# Reading a minibinder interface on a SnoaL-like domain

The target is a SnoaL-like domain-containing protein from Pseudomonadota, and the binder is an 82-residue helical minibinder.

Target sequence: MQNIKQTVIDALQTLVSNPEHDENKIAVFFDPSYQQVVDGKQLDYSGFIQHIAALKSHTKHMSVSIKSIVAENDTVFTHHYVNVEKNQGERSEFEVFARFTLASGRIICCEELTRMISGAPNDRDLGSRS

Starting binder: MSKEKKLSWQELINFLFLRLGNLLKMEPNPKEQVKKVIKFFKAMLKFFKKYEKEFKSGKELSAEEVYAKIQEFQEEFDKEEN

The site is largely helical. Binder helix 1 meets a mostly polar stretch of the target around Q6, D10 and Q13, and joins helix 3 in covering a hydrophobic patch at target A27, V28 and F29. Helix 3 also reaches target G105 and R106, while the binder's N-terminal loop lies against target N24.

Structures and outcomes alike are computed rather than measured, with each effect on binding judged from a structure prediction model's assessment of the interface. Every variant is built on and compared with the incumbent, the best design so far, and its substitutions carry forward only if it replaces that design.

## Variant 1: A63M

With A63M, predicted affinity falls steeply. A63, in binder helix 3, fits its methyl group against target A27 and V28, where there is probably too little room for methionine. The variant cannot be placed reliably on the target, so its new contacts are unknown.

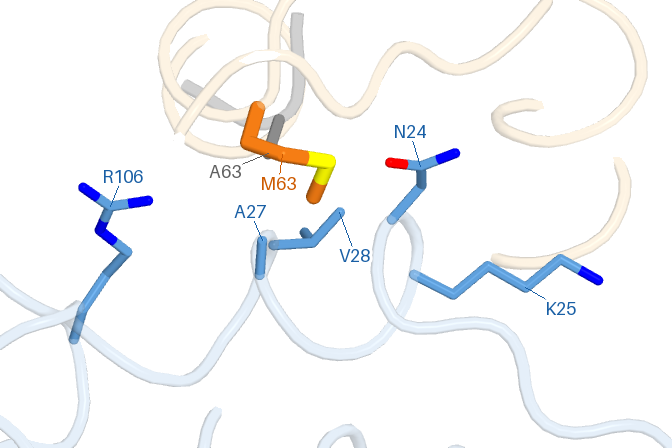
A63M overlaid on the incumbent's pose, with the old side chain gray, the new one orange, and target N24, K25, A27, V28 and R106 blue. Here and below, any dashes link polar atoms that lie close in one sampled model; the discussion ignores those that don't recur across predictions.

## Variant 2: R19Y

R19Y is predicted to impair binding severely. From helix 1, R19 rests against target Q6 and forms a salt bridge with target D10. Tyrosine has no positive charge to offer that carboxylate, which may be why no dependable binding arrangement emerges.

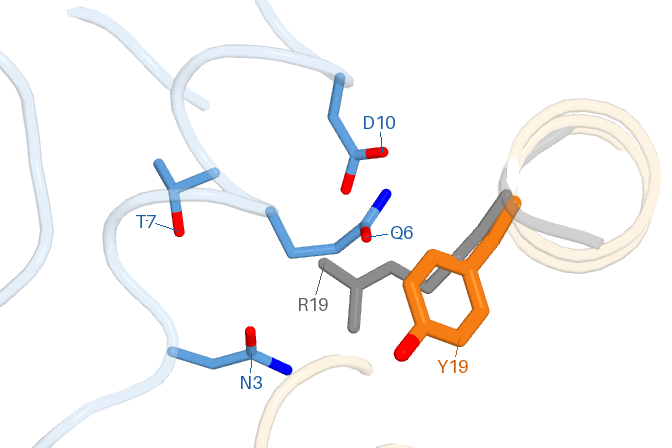
R19Y overlaid on the incumbent's pose, near target N3, Q6, T7 and D10.

## Variant 3: F15I

The F15I variant is predicted to bind more weakly. F15, in helix 1, nestles among target T14, K25, V28 and F29. The new pose is uncertain, but isoleucine, though also hydrophobic, probably cannot span the surface that the broad ring covers.

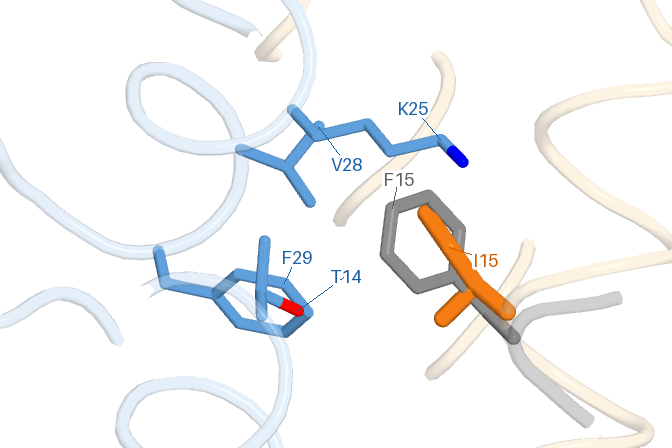
F15I beside target T14, K25, V28 and F29.

## Variant 4: V66A

V66A is disfavored by the calculation. Binder V66, in helix 3, makes a hydrophobic contact with target V28. Trimming it to alanine plausibly leaves a gap, although the modelled complex is too uncertain to show one.

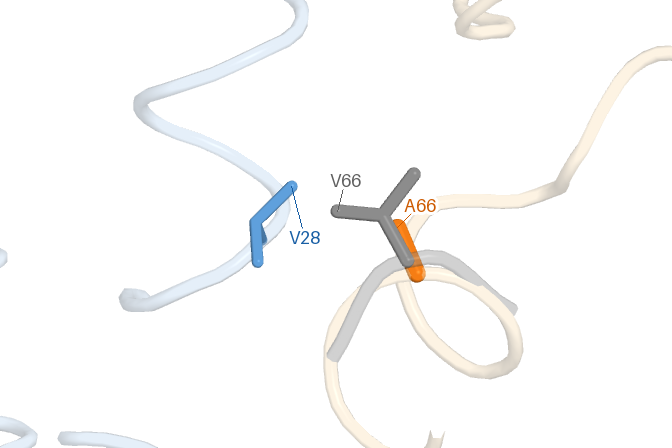
V66A next to target V28.

## Variant 5: E64Q

E64Q lowers predicted affinity. E64, in helix 3, only grazes target R106, and the variant's placement is unresolved. Neutral glutamine might forfeit a longer-range attraction to the arginine, but so faint a contact explains little.

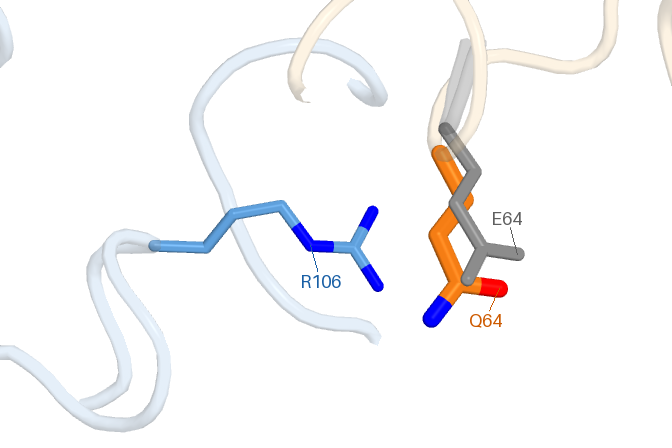
E64Q with target R106.

## Variant 6: K6T

The substitution K6T is predicted to impair binding. In the N-terminal loop, binder K6 lies along target N24. Short, branched threonine may not reach as far, though there is no trustworthy pose to check this against.

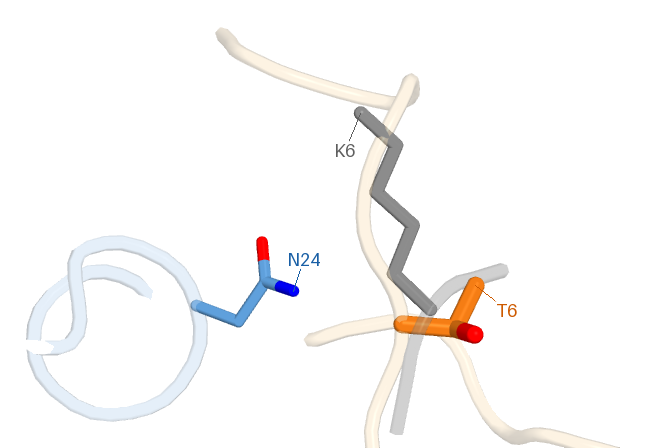
K6T beside target N24.

## Variant 7: I70K

I70K is strongly disfavored by the calculation. I70, in helix 3, leans against the ring of target F29. With lysine the binder finds no convincing position, perhaps because a charged group must shed water to sit on this nonpolar surface.

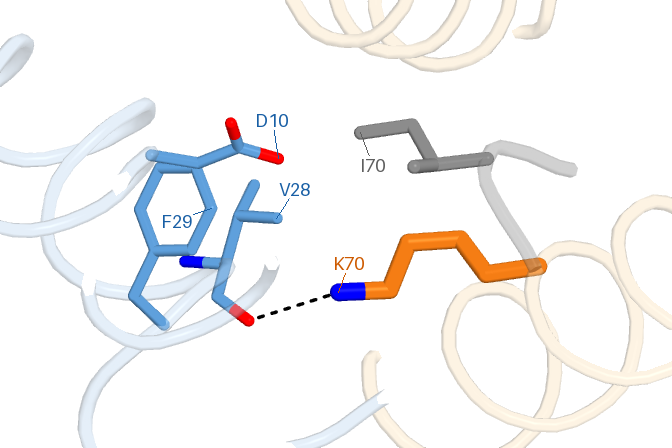
I70K near target D10, V28 and F29.

## Variant 8: A63E

A binder carrying A63E is predicted to bind far more weakly. Glutamate brings both bulk and charge to the spot where alanine meets target A27 and V28. Its contacts cannot be assigned, but since neutral methionine also fares badly, size is the simpler explanation.

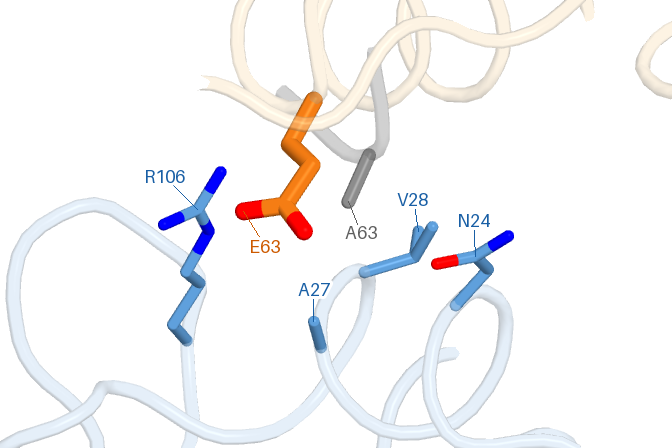
A63E among target N24, A27, V28 and R106.

## Variant 9: S2L and L7N

When S2L and L7N are combined, predicted affinity falls sharply. Both lie in the N-terminal loop, where S2 brushes target R106 and L7 contacts target N24. The pair makes the first position greasy and the second polar, and leaves the binding mode unclear. Either substitution could be responsible.

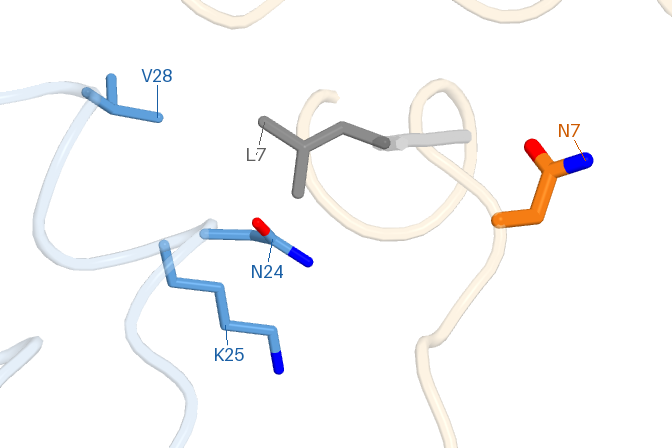
L7N overlaid on the incumbent's pose, with target N24, K25 and V28.

## Variant 10: L7F and Q71L

Together, L7F and Q71L are predicted to impair binding greatly. L7F enlarges the loop residue beside target N24, while Q71L removes a helix 3 amide that lightly touches target N3 and T7. Leucine cannot hydrogen bond with these polar neighbors, a possible cost, but the pose is unreliable and the two effects are not separated.

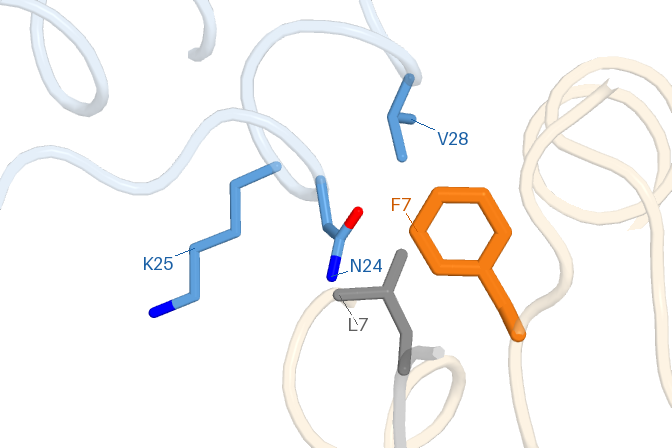
L7F near target N24, K25 and V28.

## Variant 11: L7F and I70L

Pairing L7F with I70L leaves predicted affinity about the same. F7 keeps the contact with target N24 and extends to target K25 and V28, while L70 meets target F29 as isoleucine does.

Elsewhere, binder M26 reaches target I66, and binder Y67 gains a hydrogen bond to target T7. Binder A63 loses target A27, and binder E11 draws away from target K25 and the like-charged D22. These shifts may cancel out, and the starting design remains the incumbent.

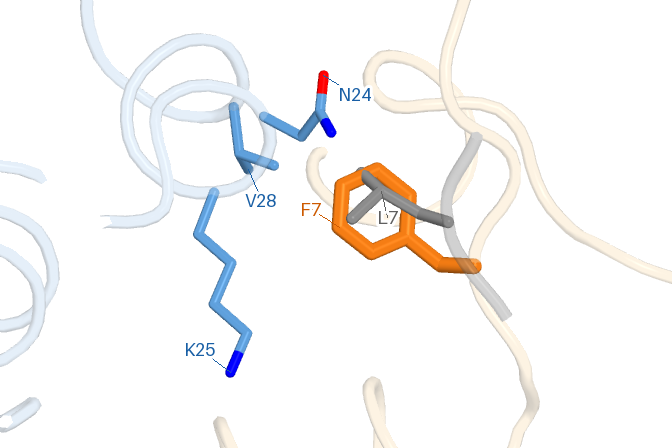
L7F with target N24, K25 and V28.

## Variant 12: L7F and I70V

With L7F and I70V, the binder is predicted to bind much more weakly. It has no well-defined pose, yet differs from variant 11 only in having valine rather than leucine at position 70. That comparison points to the valine, which may be too short to maintain the packing against target F29.

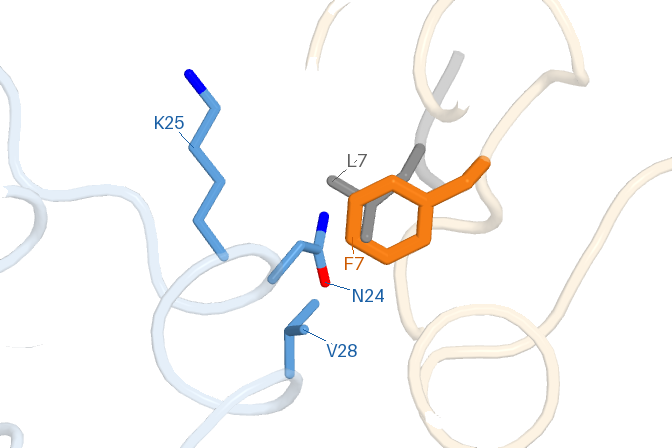
L7F alongside target N24, K25 and V28.

## Variant 13: A63N

A63N reduces predicted affinity. The loss is milder than with the longer methionine or glutamate, which fits a tight space against target A27 and V28. Even asparagine seems too much for it, although the new geometry remains in doubt.

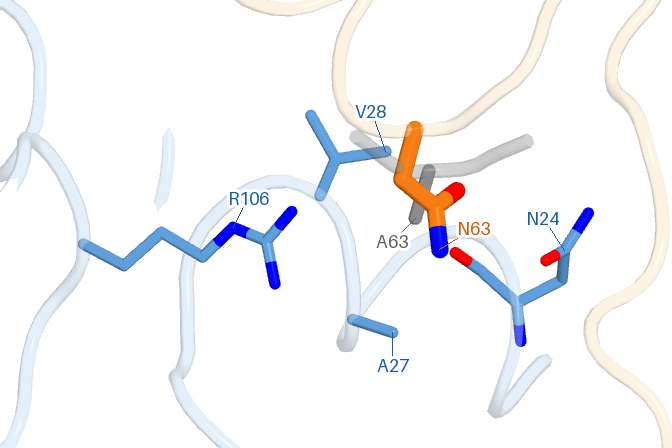
A63N beside target N24, A27, V28 and R106.

## Variant 14: L23I and Q71F

The combination of L23I and Q71F is disfavored by the calculation. Both original residues are peripheral: L23, in helix 1, skims target Q6, and Q71 skims target N3 and T7. As in variant 10, a hydrophobic residue at position 71 may suit polar surroundings poorly, but these slender contacts and an uncertain pose do not settle the cause.

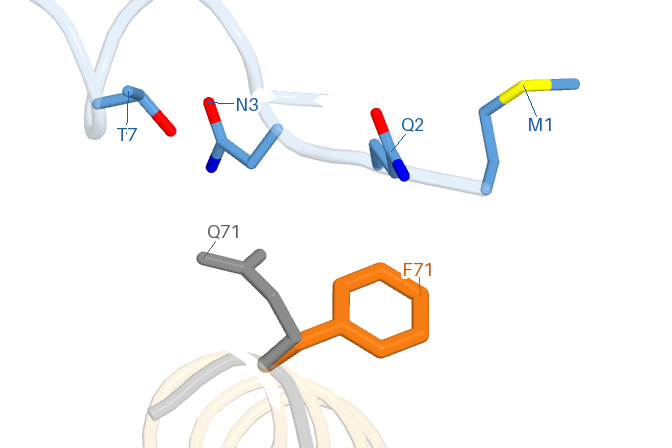
Q71F near target M1, Q2, N3 and T7.

## Variant 15: Y67N

With Y67N, predicted affinity rises steeply. Y67, in helix 3, lies against target G105 and R106 and hydrogen bonds to the G105 backbone. N67 keeps that bond and the R106 contact, and adds a hydrogen bond to the backbone of target V28. Binder L23 also settles against target Q6.

A compact amide can both donate and accept hydrogen bonds, and here it links separate stretches of target backbone, which probably suits the site better than a bulky ring. This variant becomes the incumbent.

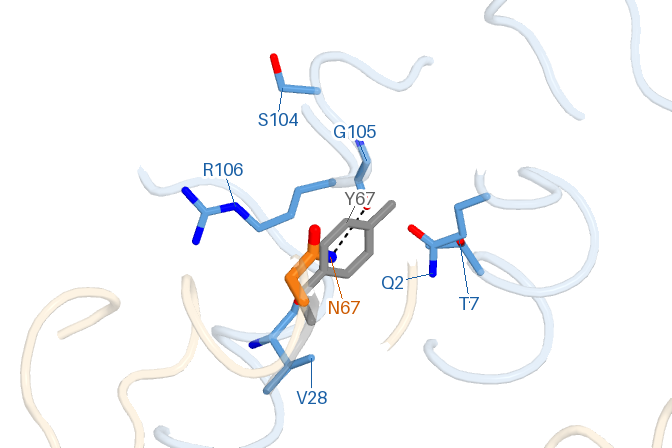
Y67N among target Q2, T7, V28, S104, G105 and R106.

## Variant 16: Q74D

Adding Q74D is predicted to impair binding. Q74, in helix 3, contacts target Q2 and N3, whereas D74 retains only N3, and binder L23 slips off target Q6. The shorter reach is a likely cause, though the new charge may contribute. The incumbent keeps Q74.

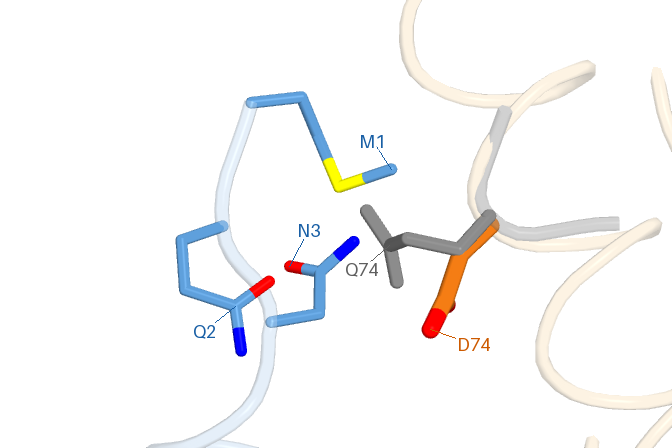
Q74D with target M1, Q2 and N3.

## Variant 17: E11D and E64Y

Adding E11D and E64Y is predicted to improve binding. In the incumbent, E11 of helix 1 forms a salt bridge with target K25 but also sits near the negative target D22. The shorter D11 gives up both the bridge and that unfavorable approach, keeping only a glancing contact with K25.

Where E64 grazes target R106, Y64 lies against both R106 and target P32, residues that pack well with aromatic rings. Target D10 also gains a contact with binder L18 and a hydrogen bond from binder N22. Added packing, reduced repulsion or both could explain the gain. Both substitutions join Y67N in the new incumbent.

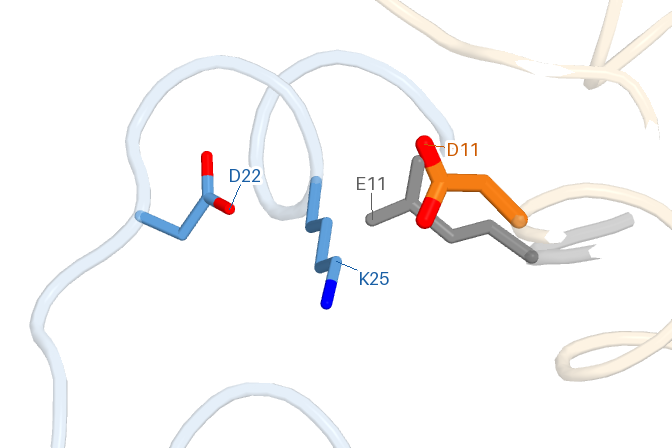
E11D beside target D22 and K25.

## Variant 18: A63W

A63W is heavily disfavored by the calculation. The largest side chain replaces the methyl group facing target A27 and V28, and no credible docking arrangement remains. Crowding is again the likely reason, as with methionine, glutamate and asparagine.

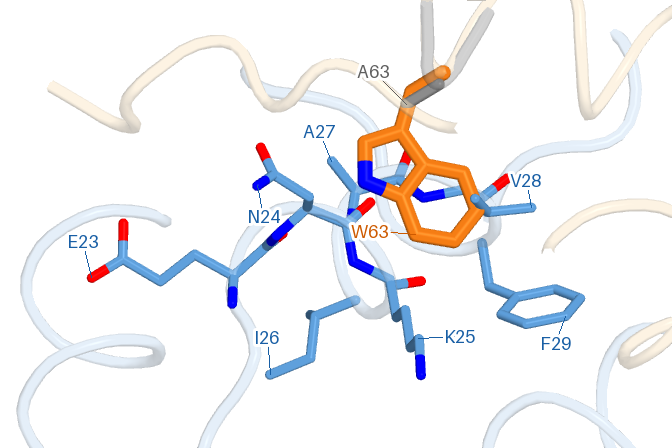
A63W overlaid on the incumbent's pose, with target residues E23 through F29.

## Variant 19: L7E and Y64D

The variant with L7E and Y64D is predicted to bind far more weakly. L7 rests on target N24, but E7 makes no lasting contact. D64 trades tyrosine's packing against target P32 and R106 for a salt bridge with R106. Binder K6 also loses target N24, and binder L18 loses target D10. The new ion pair apparently cannot repay the lost packing, though the share of each substitution is unknown.

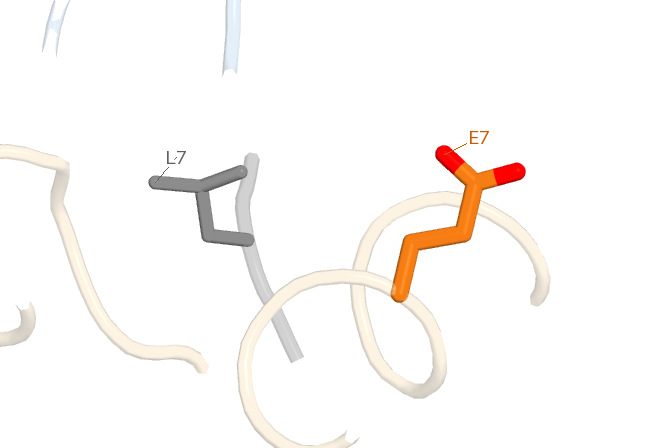
L7E with the incumbent overlaid on the variant's pose and no target residue near enough to draw.

## The final design

The best design is variant 17, which carries E11D, E64Y and Y67N and is predicted to bind far more tightly than the starting binder, with a confidently modelled interface.

Final binder: MSKEKKLSWQDLINFLFLRLGNLLKMEPNPKEQVKKVIKFFKAMLKFFKKYEKEFKSGKELSAYEVNAKIQEFQEEFDKEEN

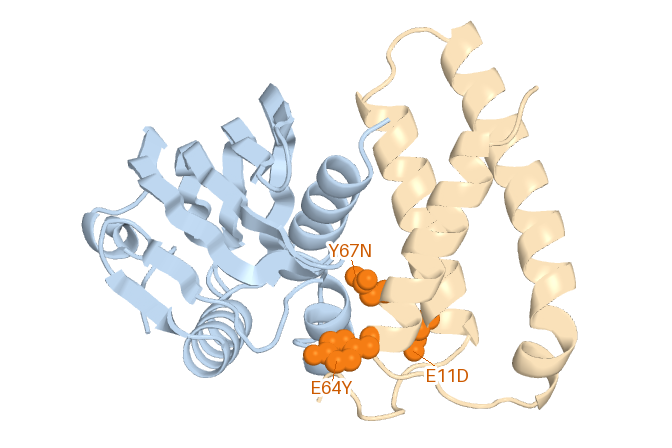
The final complex, with the target pale blue, the binder pale orange and the side chains that differ from the start as orange spheres.

## What this target wants from a binder

The predictions favor a closely fitted hydrophobic core over target A27, V28 and F29: an aromatic ring at binder position 15, valine rather than alanine at 66, and a very small residue at 63. Position 70 is not among the final design's main contacts, but the earlier variants favor isoleucine or leucine there.

Around that core, the calculation prefers binder R19 paired with target D10, and a compact amide at binder position 67 bonding to the backbone of target V28 and G105. Binder L18 and N22 also engage target D10, and the binder's glutamines at 71 and 74 meet target N3. At the edges, the favored design keeps K6 and L7 against target N24 and places Y64 against target P32 and R106, a gain seen only together with binder D11.

The predictions argue against enlarging position 63, shrinking the core side chains, putting lysine against target F29 or removing the charge at position 19. They also suggest caution in giving up packing for a salt bridge, since a new contact can come with a weaker predicted interface overall.